# Helix-Led Recognition of a DUF3010 Family Protein: Notes on a Minibinder

## The two sequences and the target site

The target was a DUF3010 family protein from an uncultured *Treponema* species; the sequence used may be a single domain of it. The binder was an 80-residue minibinder.

Target sequence: MHIGIEVKKQEIIIVSSNAIKNDLIPGYSVKLSLDNDEISECIDFKKSLKMLFEEKQVSQISLIVGNSDSSKIRIIIEYLIQEVSYQLNILINTYSSTAIKKLKDKFAKENKVDFSDYCSRFNLKKYQENAFLVTWRYGK

Starting binder sequence: QRLLSEEDRDLMLRAIHARYVYYRYLDGSAIGKEAKKYVLRVIRGSRKFQQTQSDESRAELRAAVTDFEAWIEEQARKAQ

The target site combined several kinds of surface. Its helices offered Ile39 and Cys42, then a longer run that included Lys72, Ile73, Ile75, Ile76, Glu78, Tyr79, Leu80, Gln82, Glu83 and Tyr86. Strand residues Val65 and Leu91 to Ser96 lay in the same site, as did loop residues Asp37, Glu38, Gly66 to Ser70, Asn89 and Ile90. A binder therefore met greasy isoleucines, two tyrosines and several acidic groups within one footprint.

Both the structures and the effects described here were computed by prediction at the binding interface; nothing was measured in a laboratory. Each candidate carried one substitution and was compared with the parent sequence, meaning the best design up to that point. For the starting binder, the model gave no dependable placement on the target.

## Helix 1, from position 24 to position 9

The first candidate carried Arg24→Phe, in helix 1 of the binder. Predicted affinity was much higher, and the substitution was carried forward into a new parent sequence. Phe24 was modelled against target Ile76. Without a reliable starting pose, there were no old contacts for Arg24 to compare. A plausible reason for the gain is that a nonpolar aromatic ring suits an isoleucine better than a charged side chain does.

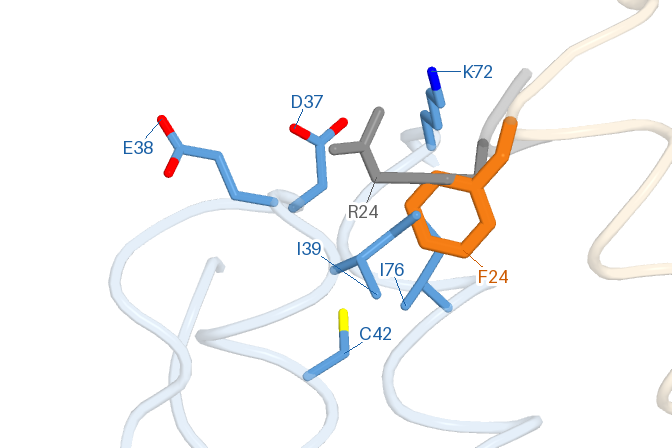
Close-up of Arg24→Phe, with the old side chain in gray, the new one in orange and target residues in blue, including Ile39, Cys42, Lys72 and Ile76. Dashes in these pictures mark polar contacts in a single prediction; the discussion ignores those that don't recur across predictions.

The next candidate tested Arg9→Gln, nearer the start of the same helix. Predicted affinity was much lower, so Arg9 stayed. In the parent sequence, the Arg9 side chain hydrogen-bonded to the backbone of target Tyr86 and to Asn89, and it lay against both residues. With Gln9, the model offered no trustworthy placement from which to read contacts. Glutamine is shorter and uncharged, which may have left it unable to replace arginine's reach.

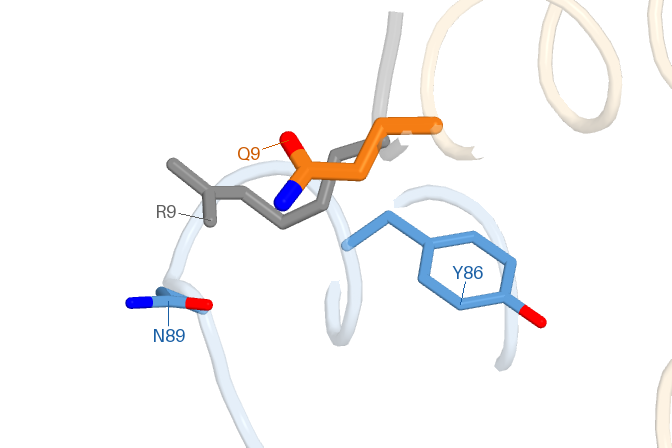
Close-up of Arg9→Gln, with target residues Tyr86 and Asn89.

## The face of helix 1 near Tyr79

Arg19→Lys came next, at a helix 1 position facing target Tyr79. This substitution was expected to enhance affinity by a large margin, and Lys19 joined the parent sequence. Arg19 had hydrogen-bonded to Tyr79 and rested against it; Lys19 kept the packing but not the hydrogen bond. Positive charge was preserved. The listed contacts do not explain the improvement, since the direct change was a loss.

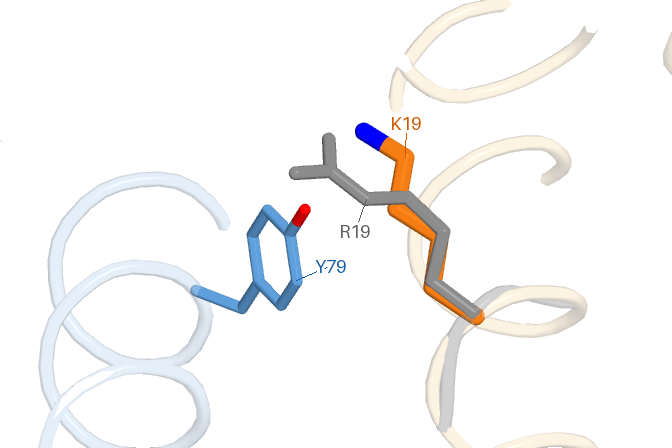
Close-up of Arg19→Lys, with target residue Tyr79.

One helical turn further on, a candidate carried Tyr23→Asp. Predicted affinity was much lower, and the parent sequence was unchanged. The backbone of Tyr23 had hydrogen-bonded to target Lys72, while its side chain sat against Ile75 and Tyr79. Asp23 kept only the contact with Ile75. Elsewhere, binder Gln1 exchanged packing on Asn93 for a hydrogen bond to it and a contact with Leu91, Ile16 gained Tyr79, and Leu3 lost Ile90 and Leu91. A small, negatively charged side chain is a poor match for isoleucine, which probably contributed to the drop.

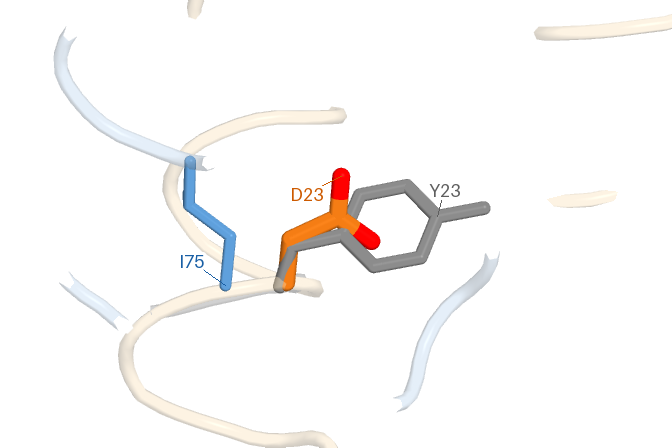
Close-up of Tyr23→Asp, with the parent binder laid onto the candidate's pose and target residue Ile75 shown.

## The loop leading into helix 1

Arg2→Ser moved attention to the binder's opening loop. Predicted affinity was essentially unchanged, and the parent sequence was kept. Both Arg2 and Ser2 made only marginal contact with target Leu91. With so little interaction at stake, the loss of a long charged side chain had no clear predicted cost.

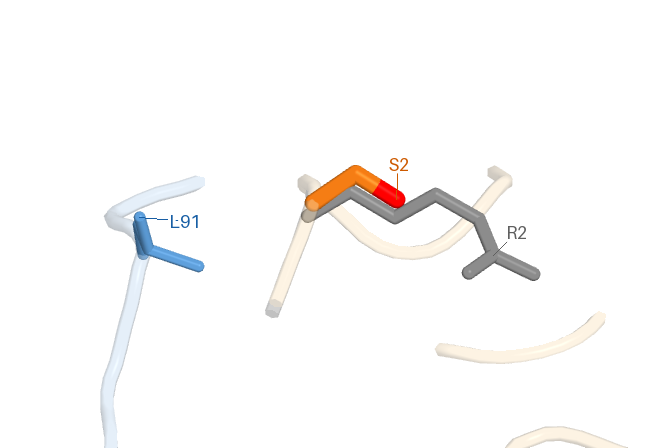
Close-up of Arg2→Ser, with target residue Leu91.

## The middle of helix 1

Back in helix 1, a candidate tested Tyr20→Ile. It was expected to reduce affinity strongly, and Tyr20 was retained. Tyr20 had packed against target Tyr79 and Glu83, with side-chain hydrogen bonds to the backbone of Tyr79 and to Glu83. Ile20 kept only the packing on Tyr79. New contacts from Ile16 to Tyr79 and from Phe24 to Asp37 did not offset the predicted loss. Isoleucine has no hydroxyl group, so the missing polar contacts are a likely part of the explanation.

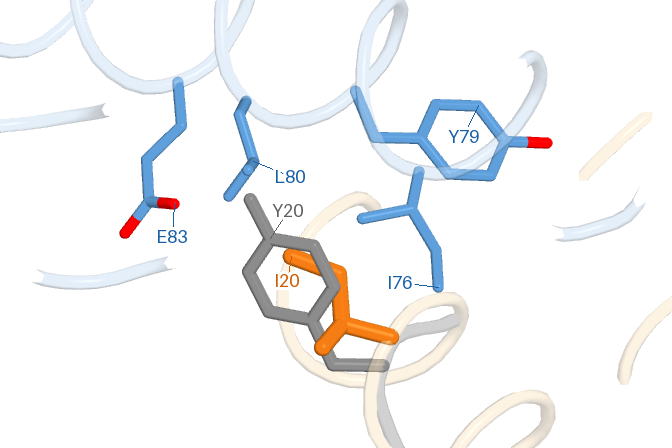
Close-up of Tyr20→Ile, with target residues Ile76, Tyr79, Leu80 and Glu83.

Ile16→Leu was a much gentler substitution, exchanging one aliphatic side chain for another of the same size. Even so, predicted affinity was lower, and Ile16 remained. Ile16 had touched target Gln82, Glu83 and Tyr86; Leu16 touched all three and added Tyr79. The contact list therefore does not explain the result. The two side chains branch at different points, so a subtle difference in fit is possible, but the contacts cannot confirm it.

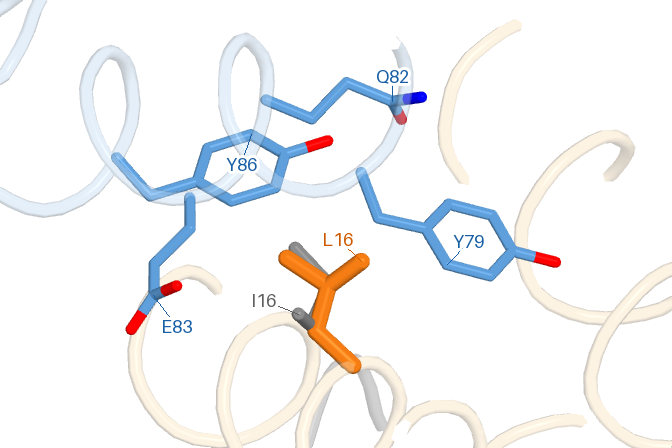
Close-up of Ile16→Leu, with target residues Tyr79, Gln82, Glu83 and Tyr86.

Leu13→Thr, almost one turn earlier, followed. Predicted affinity was much lower, and the candidate was set aside. Leu13 had nestled against target Glu83, Tyr86 and Gln87, whereas Thr13 only grazed Tyr86. Threonine is smaller and more polar than leucine, which fits the loss of nonpolar contact.

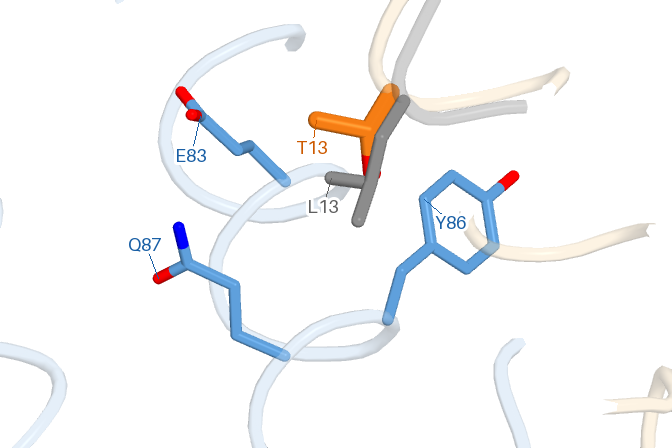
Close-up of Leu13→Thr, with target residues Glu83, Tyr86 and Gln87.

The neighboring position was tested with Met12→Ser. This too was expected to reduce affinity by a large amount, so Met12 stayed in the parent sequence. Both side chains met target Tyr86, but Leu13 lost its contact with Gln87. Serine is shorter and more polar than methionine, so it probably offered Tyr86 a poorer nonpolar surface even though a contact remained.

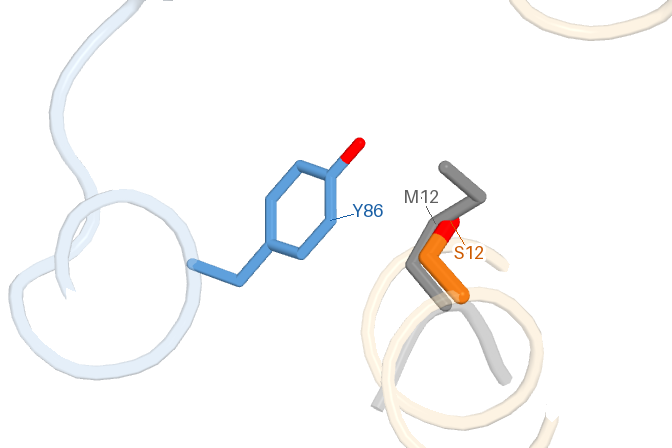
Close-up of Met12→Ser, with target residue Tyr86.

## Helix 2 beside Tyr79

The candidate with Ile43→Pro shifted to the binder's second helix. Predicted affinity was lower, though not drastically, and the parent sequence stood. Ile43 and Pro43 alike made only slight contact with target Tyr79, and Tyr23 even gained packing on Lys72. The contacts at this position do not account for the decline. Proline is generally a poor fit within a helix, so a disturbance to the binder's own structure is one possibility.

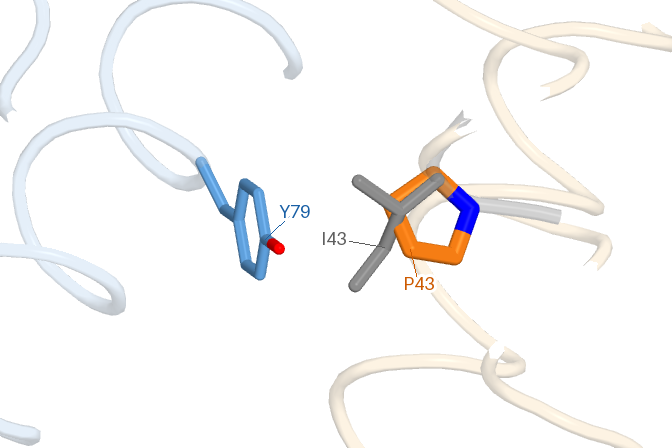
Close-up of Ile43→Pro, with target residue Tyr79.

## Helix 1 opposite Tyr86

Ile16→Pro returned to a position already tested with leucine. Predicted affinity was much lower, and Ile16 was again retained. The parent side chain's contacts with target Gln82, Glu83 and Tyr86 could not be compared with new ones, because the model gave no reliable placement for the proline version. Proline cannot supply the usual backbone hydrogen bond within a helix, so disruption of helix 1 is a reasonable inference.

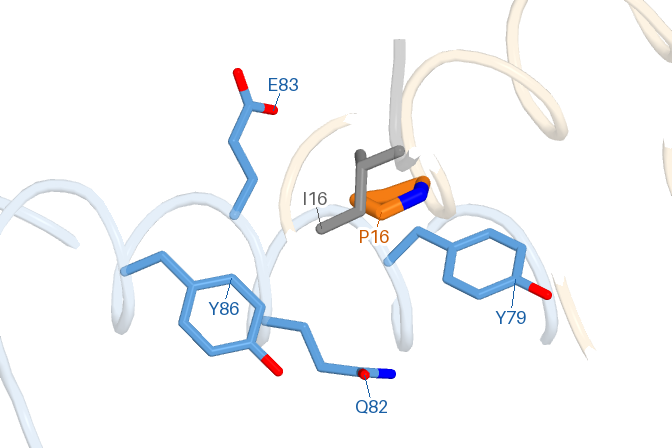
Close-up of Ile16→Pro, with the candidate laid onto the parent's pose and target residues Tyr79, Gln82, Glu83 and Tyr86 shown.

Leu13→Ala then tested a smaller side chain that was still nonpolar. The result was a much lower predicted affinity, and the substitution was not carried forward. Leu13 had contacted Glu83, Tyr86 and Gln87 on the target; for Ala13, no dependable pose was available. Since alanine is nonpolar, polarity alone cannot explain the poor results at this position. Insufficient size is an inference that fits both alanine and threonine.

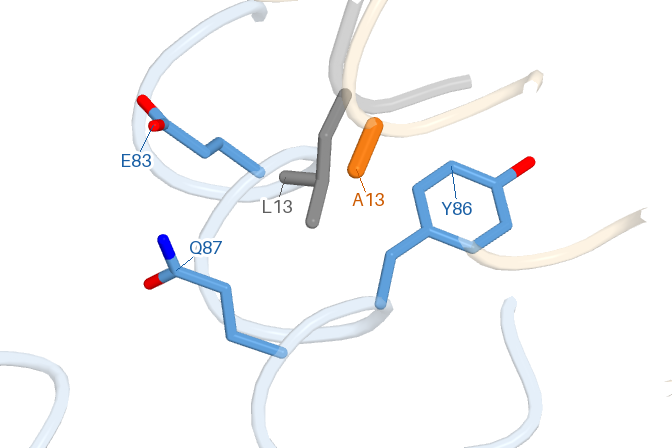
Close-up of Leu13→Ala, with target residues Glu83, Tyr86 and Gln87.

Arg9→Gln was examined again, this time in a parent sequence that contained Lys19. Predicted affinity was once more much lower, and Arg9 was kept. Here the glutamine could be placed: it still packed against target Asn89 but lost Tyr86 and both of arginine's side-chain hydrogen bonds. Gln1 also lost Asn93, and Leu3 lost Ile90. The shorter, neutral side chain again appeared to be an inadequate replacement.

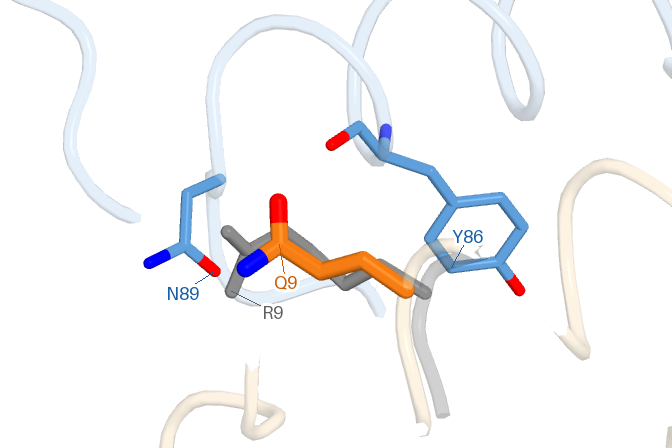
Close-up of Arg9→Gln in the later parent sequence, with target residues Tyr86 and Asn89.

## The surface around Ile39, Cys42 and Ile76

Phe24→Arg restored the original residue at position 24, now alongside Lys19. Predicted affinity was much lower, and Phe24 remained in the parent sequence. Phe24 had packed against target Ile39, Cys42 and Ile76. Arg24 instead turned to Asp37, hydrogen-bonding to its backbone, and formed a salt bridge with Glu38, but it also sat near the like-charged Lys72. Arg9 lost its contacts with Tyr86, while Leu3 lost Ile90; Ile16 gained Tyr79 and Tyr20 gained Ile76. The new salt bridge apparently did not compensate for the lost nonpolar packing.

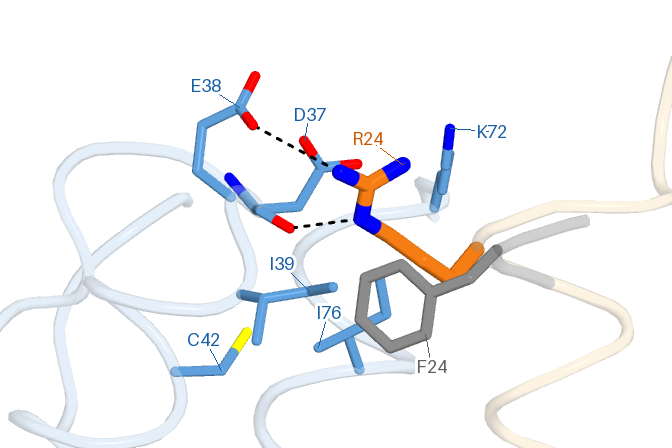
Close-up of Phe24→Arg, with target residues including Asp37, Glu38, Ile39, Cys42, Lys72 and Ile76.

A small, uncharged alternative appeared in Phe24→Thr. It was expected to reduce affinity greatly, leaving the parent sequence as it was. Phe24's packing on Ile39, Cys42 and Ile76 had no readable counterpart, because Thr24 received no dependable placement. Threonine's smaller, more polar side chain is a likely mismatch for this largely nonpolar patch.

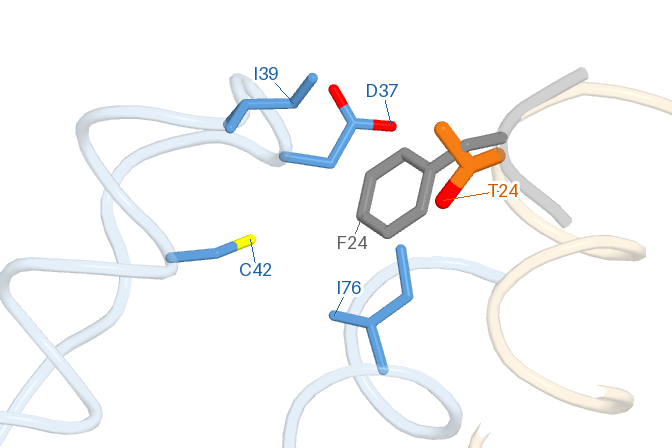
Close-up of Phe24→Thr, with target residues Asp37, Ile39, Cys42 and Ile76.

## From Lys72 to Tyr79

Lys19→Tyr placed an aromatic residue at position 19. Predicted affinity was higher, a plain gain, and Tyr19 entered the parent sequence. Lys19 had rested only on target Tyr79. Tyr19 kept that contact, added Ile75 and Ile76, and hydrogen-bonded through its side chain to the backbone of Lys72. Other contacts shifted in both directions: Gln1 gained a hydrogen bond to the backbone of Thr94, Ile16 gained Tyr79 and Tyr20 gained Ile76, while Leu3 lost Ile90, Leu13 lost Gln87 and Tyr20 lost its hydrogen bond to the backbone of Tyr79. The broader aromatic surface, together with a polar hydroxyl, plausibly suited this mixed patch.

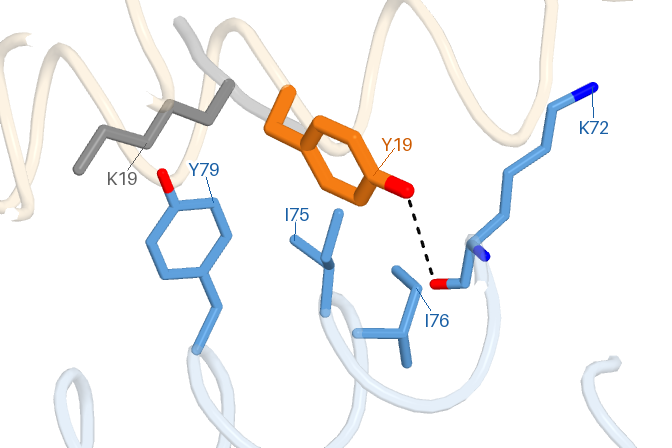
Close-up of Lys19→Tyr, with target residues Lys72, Ile75, Ile76 and Tyr79.

The last candidate carried Tyr23→Val. Predicted affinity was about the same, so the parent sequence was not replaced. Tyr23 had hydrogen-bonded to target Asp37 and packed against Asp37, Lys72 and Ile76; Val23 kept Lys72 and Ile76 but lost Asp37. Ile43 gained Ser68 and Arg47 gained Asn67, while Arg9 lost Asn89 and both Tyr20 and Phe24 lost Ile76. Valine's retained nonpolar packing may have helped limit the cost of losing the hydroxyl.

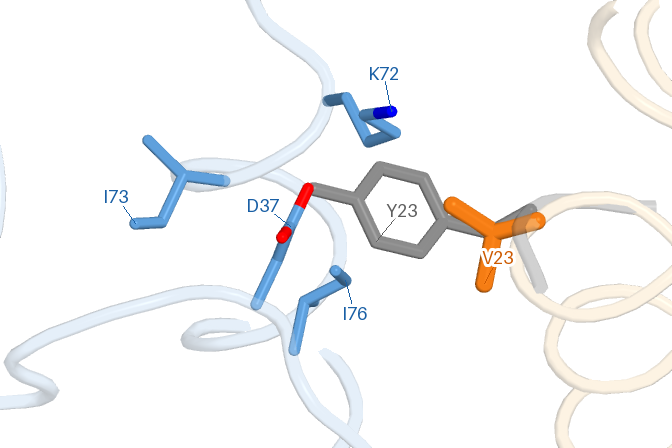
Close-up of Tyr23→Val, with target residues Asp37, Lys72, Ile73 and Ile76.

The best design overall was thus the parent sequence with Phe24 and Tyr19, two positions that were both arginine at the start. Its predicted affinity was much higher than that of the starting binder, and its interface was modelled with confidence.

Final binder sequence: QRLLSEEDRDLMLRAIHAYYVYYFYLDGSAIGKEAKKYVLRVIRGSRKFQQTQSDESRAELRAAVTDFEAWIEEQARKAQ

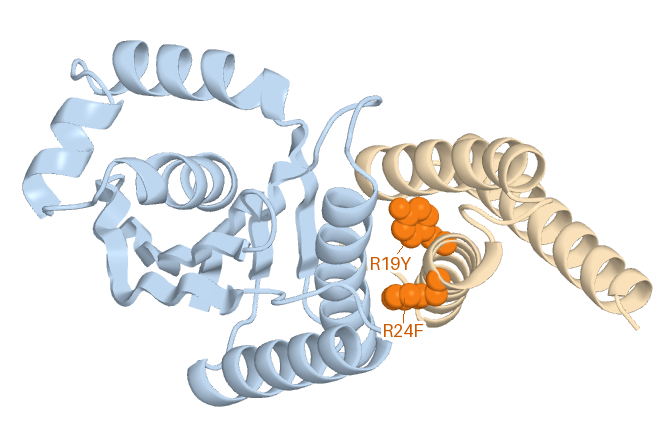
The whole final complex, with the target in pale blue, the binder in pale orange and the side chains that differ from the start as orange spheres.

## What this target wants from a binder

The predictions favored a binder whose first helix carried most of the tested interface. At position 24, facing Ile39, Cys42 and Ile76, they favored phenylalanine over arginine and threonine; other large nonpolar residues were not tried. At position 19, lysine was preferred to arginine and tyrosine to lysine, although the contacts clarified only the second step.

Near Tyr86, the predictions favored a long, positively charged arginine at position 9, a sizeable leucine at 13 and methionine at 12. Isoleucine was preferred at 16, where even leucine was predicted to be weaker for reasons the contacts left open. At position 20, tyrosine combined packing with a hydrogen bond to Glu83, and isoleucine was a poor substitute.

Position 23 was more permissive: valine performed about as well as tyrosine, but aspartate did not, though the two were tested in different parents. Position 2 tolerated serine. In the final model, Asp27 paired with Lys72, Arg47 with Glu78, and Gln50 and Gln51 hydrogen-bonded with the strand around Ile92 and Thr94. None of these was tested by substitution, so their importance remains open.

The predictions advised against small or polar replacements at the nonpolar contacts of positions 12, 13 and 24, and against proline at 16 and 43 within the helices. They also showed that a new salt bridge need not repay lost packing, and that a longer contact list need not mean higher predicted affinity.